The binder covers a surface of electron transfer flavoprotein subunit beta made of an exposed strand and the helices beside it, where hydrophobic patches lie among charged side chains.

Target: MADLRVLVGVKRVIDFAVKIRVKPDKSGVVTDGVKHSMNPFCEIAVEEAVRLKEKKLAKEVIAVSCGPLQCQETIRTALAMGADRGIHVEVSEAEAQRLGPLQVSRLLSALAQKEKVGLVLLGKQAIDDDCNQTGQMTAAMLDWPQGTFASKLALEGDKLTVEREIDGGLETIRLKLPAVVTTDLRLNEPRYATLPNIMVSWARARPKPF

Starting binder: PSFEELLERLSRPDEGGDPRFQHVREPLDPDSEEEWLERALAKLDRNPNPDPELRAYYARELERYRRARRQ

Co-folded model of the target and the binder:
């Protein structure tokens, strides 16, 4: 029955509508004053977790973000989308620049055990990184099966069916919970894009009464 | 409160008022990270079908930690 807790990793990304500048010493990009929003893959992960809860297949959705204080904004977006709790794992600004898949996966696996979750849903890291390493490393640390680039999920009991696009067609695998799954953009259509858009879209796109 | 009021309150930084929001400070631990990489790479090398991108990442990160320690 629905005792499943879902941990959803969410990450800020640089908003593509904001100008990105290369640092004068060519060491990286200037992100000061750059607007950030939630990673689109993470929005899809939050949406899928909330849908599992709405289908009574999960009892709780916990959103987690690792990073500097600005990550709290991303977690609050997940709460507005329907997540039940949010966990901000703070690191300093200096530590945040060294925060990669290894560091994040250690934190996620520790939290998954502490919160006794049965499913970890992750988007890819930032849009500009094709780094499925966080999901793979989290699964390895927990010794859990992994489904990657999910474009469809179906949960029946403790069995999770994951479909993904590969070269030459579709691949379908079946995992036993507990498991780690990373999302593809085609998995679902998130109900909210940003907080401002949510408020405006909600007002204009509200379904008519019957 | 209205939906708009709820969204506004959830958008503010947490100052200890929202029970649904938990804040944890967790410093990074390079020594434990290096040891984990060593074990993870060894385990991956015993896998008959290792993910080559994951192996490349572990190896690159491990060399970075070792290079930093040699200084």
């Amino acid at each position: 029955m629905a005792d499943l807790r879902v941990l959803v990793g969410v990450k800020r990304v640089i908003d593509f509508a904001v100008k990105i500048r290369v640092k004068p010493d060519k060491s990286g990009v200037v992100t000061d004053g750059v607007k950030h929003s939630m990673n689109p893959f993470c929005e899809i992960a939050v949406e899928e977790a909330v849908r599992l809860k709405e289908k009574k297949l999960a009892k709780e959705v916990i959103a987690v973000s690792c990073g500097p204080l600005q990550c709290q904004e991303t977690i609050r977006t997940a709460l507005a989308m329907g997540a039940d709790r949010g966990i901000h794992v703070e690191v300093s600004e200096a530590e945040a620049q060294r925060l990669g898949p290894l560091q994040v996966s250690r934190l996620l696996s520790a939290l998954a055990q502490k919160e006794k979750v049965g499913l970890v849903l992750l988007g890819k890291q930032a849009i500009d990184d094709d780094c499925n390493q966080t999901g793979q490393m989290t699964a390895a640390m927990l010794d859990w099966p992994q489904g990657t680039f999910a474009s469809k999920l179906a949960l029946e009991g403790d069995k999770l069916t994951v479909e993904r696009e590969i070269d030459g067609g579709l691949e379908t695998i079946r995992l036993k919970l507990p498991a780690v799954v990373t999302t593809d953009l085609r998995l679902n259509e998130p109900r909210y894009a940003t907080l401002p858009n949510i408020m405006v879209s909600w007002a204009r796109a509200r379904p008519k009464p019957f | 409160p209205s939906f708009e009021e709820l969204l506004e309150r959830l958008s503010r930084p947490d100052e200890g008022g929202d029970p649904r929001f938990q804040h944890v400070r967790e410093p990074l631990d390079p020594d434990s990270e290096e040891e984990w990489l060593e074990r993870a790479l060894a385990k991956l090398d015993r896998n008959p079908n290792p993910d080559p991108e994951l192996r490349a990442y572990y190896a690159r990160e491990l060399e970075r930690y070792r290079r930093a320690r040699r200084q």

The 71-residue binder lays its strand along the target's G86 to E90 and rests its second and third helices near the target's L102 and M137. Every residue named here with a number above 71 belongs to the target. Structures and outcomes alike are a model's estimates, and none has been measured. Each round edits the incumbent, the best design so far, and is judged against it.

## Round 1

What do P13→L, L28→E and E33→D do together?

Prediction: The variant is less likely to bind, by the model, and has no reliable pose. In the incumbent, loop residue L28 packs against the target's V91, E95 and Q103, so a glutamate there may be repelled by E95. Shortening helix residue E33 could also cost its contacts with L102 and Q103.

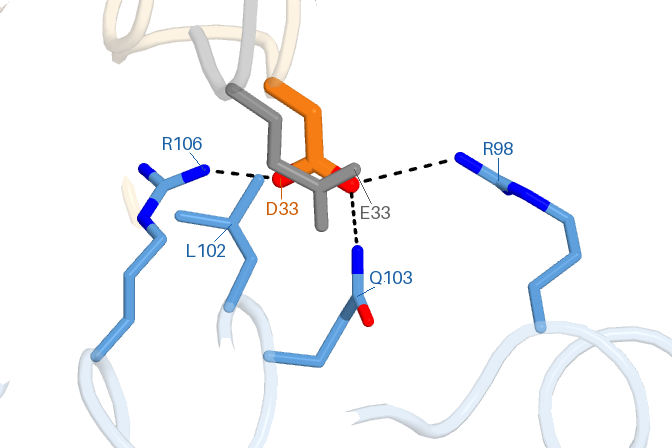
E33→D near target R98, L102, Q103 and R106, with the old side chain gray, the new orange and target residues blue. In every panel, a dashed line is a polar contact in that particular model; some don't hold up in repeat predictions, and the text doesn't count them.

## Round 2

How do L10→A, E33→Y and Y57→H fare?

Prediction: The model rates binding less likely and cannot place the binder confidently. Y57, in the third helix, covers the target's P101, Q133 and M137, which a smaller, more polar histidine may do poorly. The bulkier ring at 33 is another suspect.

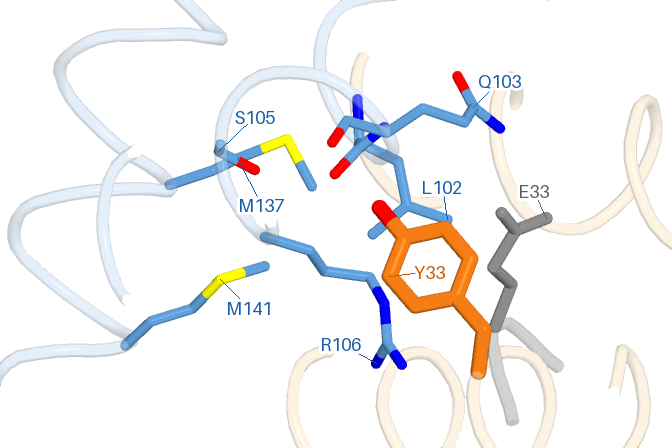
E33→Y overlaid on the earlier pose, near target L102, Q103 and R106.

## Round 3

What follows from F21→I and W36→F?

Prediction: This design is more likely to bind, by the model, and becomes the incumbent. On the strand, I21 keeps the target's I75 and trades Q72 and H88 for L79, a plausible aliphatic match. F36 loses tryptophan's contacts with L102, M137 and M141. The pose shifts, and neither edit can be credited alone.

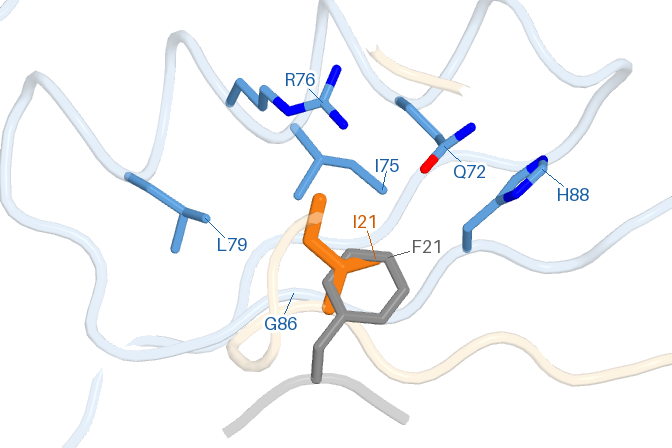
F21→I near target Q72, I75, L79 and H88.

## Round 4

What happens with E26→D, L28→A and L54→F?

Prediction: Binding becomes less likely in the model, with no dependable pose. E26 lies against the target's V89 and L107, and L28 against E95 and Q103, so shortening both may strip away useful packing. L54 only grazes the target.

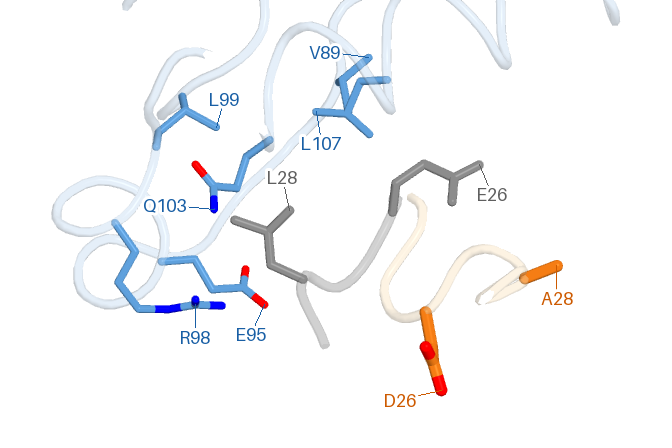
L28→A and E26→D overlaid on the earlier pose, near target V89, E95, Q103 and L107.

## Round 5

Does G16→S matter?

Prediction: The modelled chance of binding is about the same, so the incumbent stays. Neither residue at this loop position makes a lasting target contact.

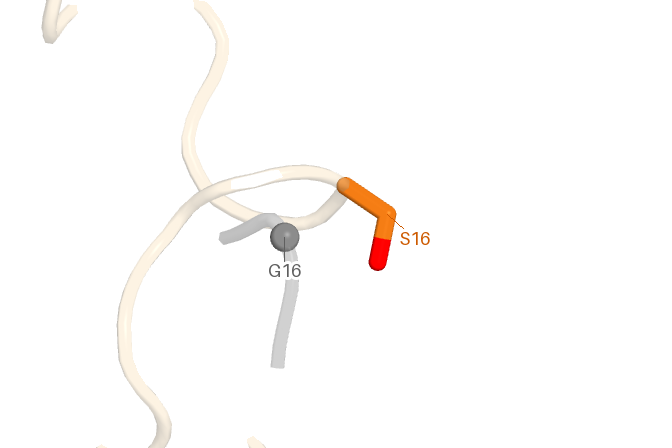
G16→S, with no target residue close enough to draw.

## Round 6

How does L28→F combine with E33→K?

Prediction: The pair is less likely to bind, by the model, and its placement is uncertain. E33 forms a salt bridge with the target's R98 and lies against R106, so lysine probably meets repulsion. Any effect of F28 cannot be separated out.

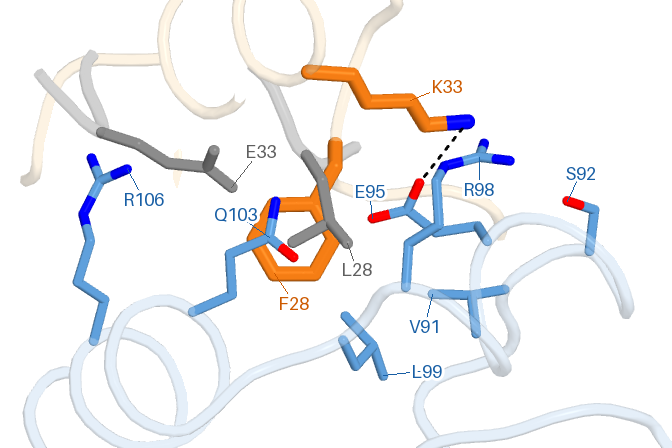
L28→F and E33→K near target E95, R98, Q103 and R106.

## Round 7

What comes of E4→D and R25→E?

Prediction: The model finds binding less likely and settles on no pose. Strand residue R25 rests on the target's E90 and pairs with E95, so reversing its charge would crowd three acids together. E4 has no persistent contact to lose.

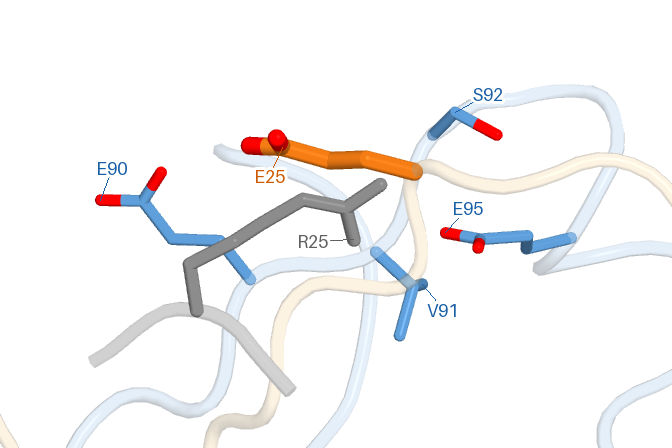
R25→E overlaid on the earlier pose, near target E90 and E95.

## Round 8

What about L10→Y, E26→V and L28→F?

Prediction: By the model, this variant is more likely to bind, and it takes over as incumbent. F28 keeps the backbone hydrogen bond to the target's E95 and extends its packing to L99. V26 makes only light contacts and Y10 no steady ones. The pose shifts, bringing the binder's F3 and L7 onto the helix bearing R106, L107 and L111. Since F28 is tolerated here, K33 looks the likelier culprit in round 6.

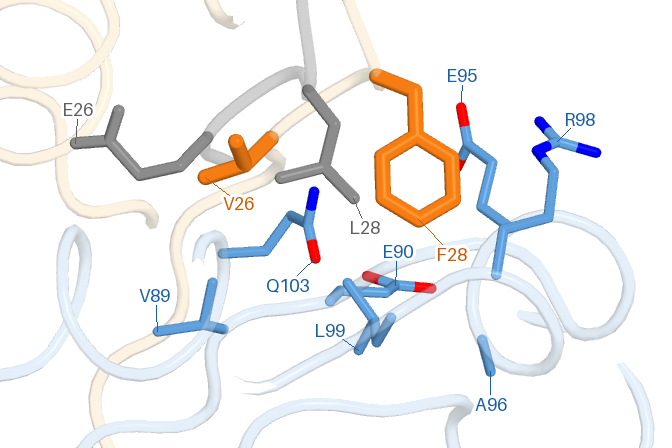
L28→F and E26→V near target V89, E95, L99 and Q103.

## Round 9

Where do E4→A, H23→A and E33→K lead?

Prediction: The result is much less likely to bind, by the model, and lacks a trustworthy pose. H23 packs on the target's Q72 and hydrogen-bonds to H88, beyond an alanine's reach. K33 replaces a hydrogen-bond partner of Q103 and again puts positive charge near R106.

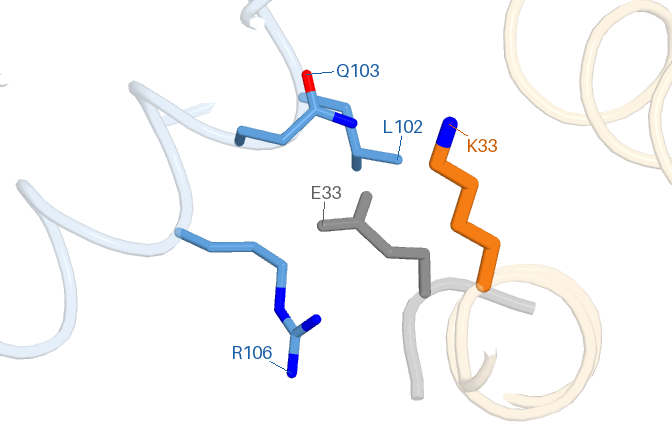
E33→K overlaid on the earlier pose, near target L102, Q103 and R106.

## Round 10

What is the effect of Y10→Q and E15→V?

Prediction: The model sees about the same likelihood of binding, and neither edit is kept. Both loop positions lack steady target contacts before and after.

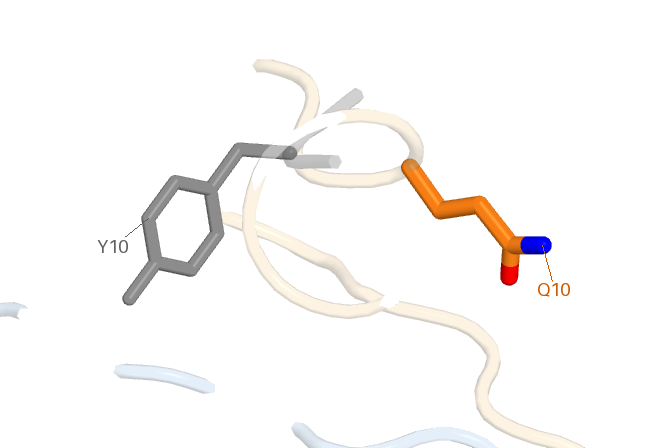
Y10→Q with the old binder overlaid on the new pose and no target residue nearby.

## Round 11

How does F28→D fare?

Prediction: This single edit makes binding less likely, by the model. The ring's packing on the target's E95, L99 and Q103 disappears along with the backbone hydrogen bond, and aspartate merely brushes R98. A small acid seems unsuited to a partly hydrophobic site beside a glutamate.

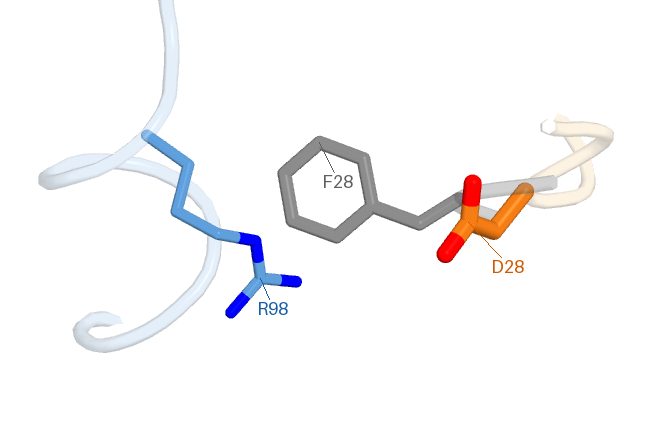
F28→D near target R98, with the old binder overlaid on the new pose.

## Round 12

What does Q22→N change?

Prediction: Binding is about as likely as before in the model, and Q22 stays. Asparagine retains the hydrogen bonds to the target's G86 and H88, which use the backbone and need no particular side-chain length.

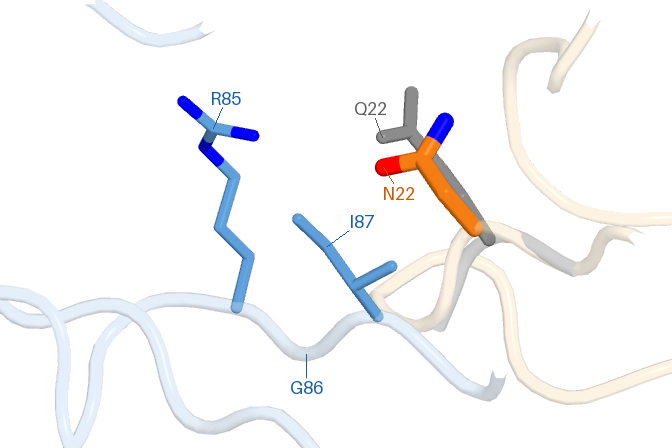
Q22→N near target R85, G86 and I87.

## Round 13

What happens with V24→A and K43→Y?

Prediction: The model makes this design far less likely to bind. A24 keeps its strand hydrogen bonds but loses packing on the target's V89. Y43 rests on A140, giving up lysine's hydrogen bond to that backbone and its salt bridge with D143. Either loss could be responsible.

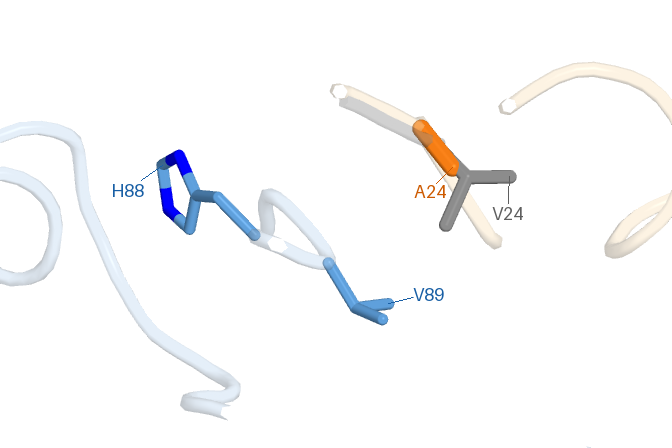
V24→A near target H88 and V89.

## Round 14

How do L7→M and D14→F compare with the incumbent?

Prediction: The computed likelihood of binding is essentially unchanged, so neither is adopted. M7, in the first helix, still covers the target's L107 and L111, though not A110, while F14 only grazes E90. One flexible hydrophobic side chain apparently substitutes for another.

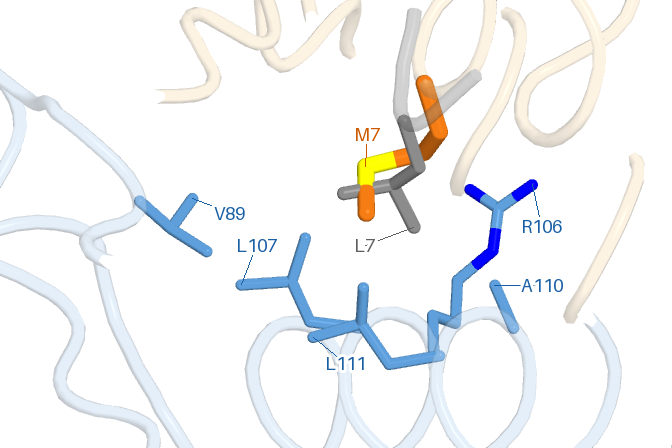
L7→M near target L107, A110 and L111.

## Round 15

What do G16→S and S32→D do?

Prediction: Together they are more likely to bind, by the model, and both carry forward. At the start of the second helix, D32 turns a hydrogen bond with the target's R106 into a salt bridge. That is the probable source of the gain, because S16 makes no steady contact and was neutral alone.

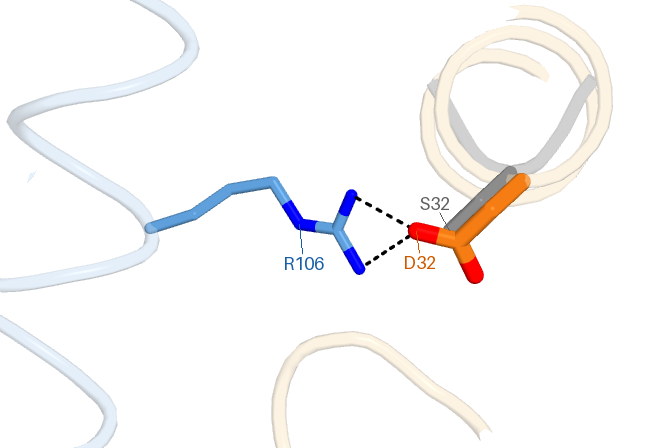
S32→D beside target R106.

## Round 16

What follows from Y10→W, D18→N and K43→E?

Prediction: The variant comes out less likely to bind in the model. In this incumbent, Y10 packs on the target's I87, L111 and K114 and hydrogen-bonds to E115, none of which tryptophan maintains. E43 loses lysine's bonds to A140, M141 and D143, and may be repelled by that aspartate. Position 18 stays marginal.

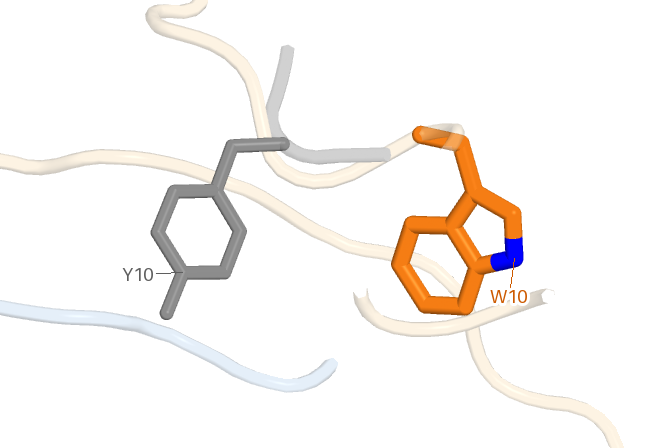
Y10→W with the old binder overlaid on the new pose and no target residue nearby.

## Round 17

How does F3→V fare?

Prediction: The edited design is more likely to bind, by the model, and becomes the incumbent. V3 keeps contact with the target's R106 but leaves L107. Elsewhere, L7 gains L111, I21 gains Q72, and V26 forms a backbone hydrogen bond with E90. The smaller side chain may let the binder seat better.

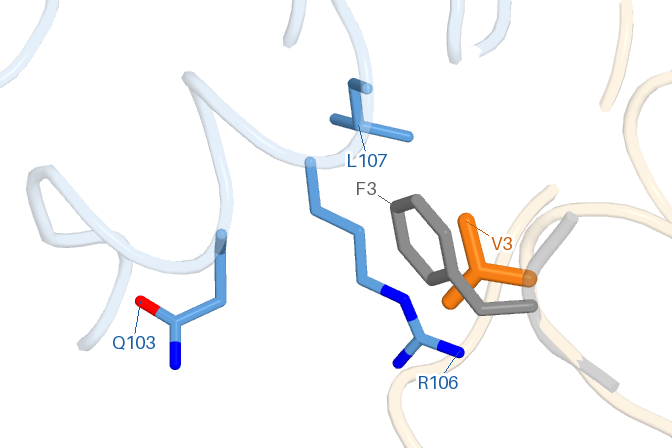
F3→V near target Q103, R106 and L107.

## Round 18

What comes of D18→A and F36→D?

Prediction: Binding is much less likely, by the model. F36 by now packs on the target's L102, R106 and M141. Aspartate gains a salt bridge with R106 but abandons both hydrophobic partners, and the pose shifts, costing first-helix contacts. A18 loses only glancing contacts, so position 36 is the likelier cause.

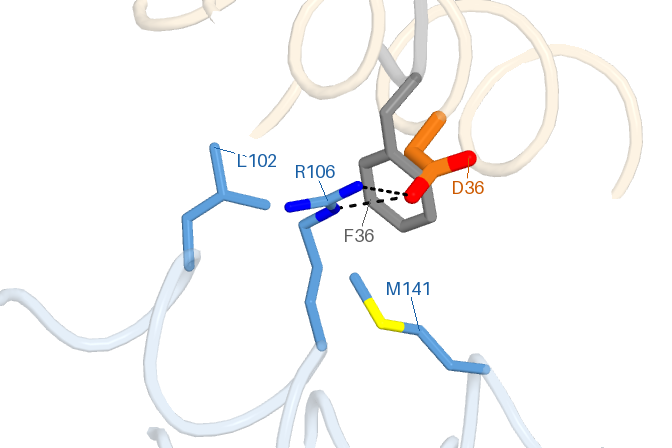
F36→D near target L102, R106 and M141.

## What the target wants

The best design comes from round 17 and is far more likely to bind than the start, by the model, with a confidently predicted interface. It carries F3→V, L10→Y, G16→S, F21→I, E26→V, L28→F, S32→D and W36→F.

Final binder: PSVEELLERYSRPDESGDPRIQHVRVPFDPDDEEEFLERALAKLDRNPNPDPELRAYYARELERYRRARRQ

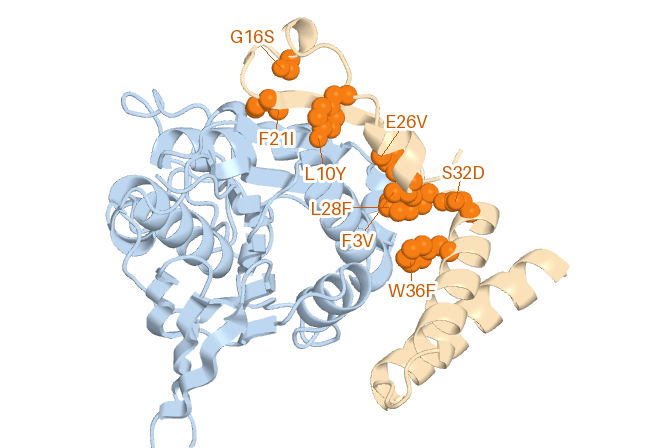
The final complex, target pale blue and binder pale orange, with side chains that differ from the start as orange spheres.

The predictions favor a binder strand paired with the target's G86, H88 and E90, supported by hydrophobic side chains: I21 on I75 and L79, V24 and V26 on V89, and F28 on V91, L99 and L107. Around it, they favor a small V3, leucine or methionine at 7 against L107 and L111, and aromatic F36 and Y57 over L102 and the target's methionines. Y10 reaches L111 and E115 in the final pose.

The favored charges complement the target, with binder acids at 4, 32 and 33 around R106, R25 near E90 and E95, and K43 beside D143. The predictions argue against acids at 25, 28, 36 or 43, lysine at 33, and alanine at 23 or 24. Of these, only aspartate at 28 is tested alone, so the other warnings remain inferences from combined edits.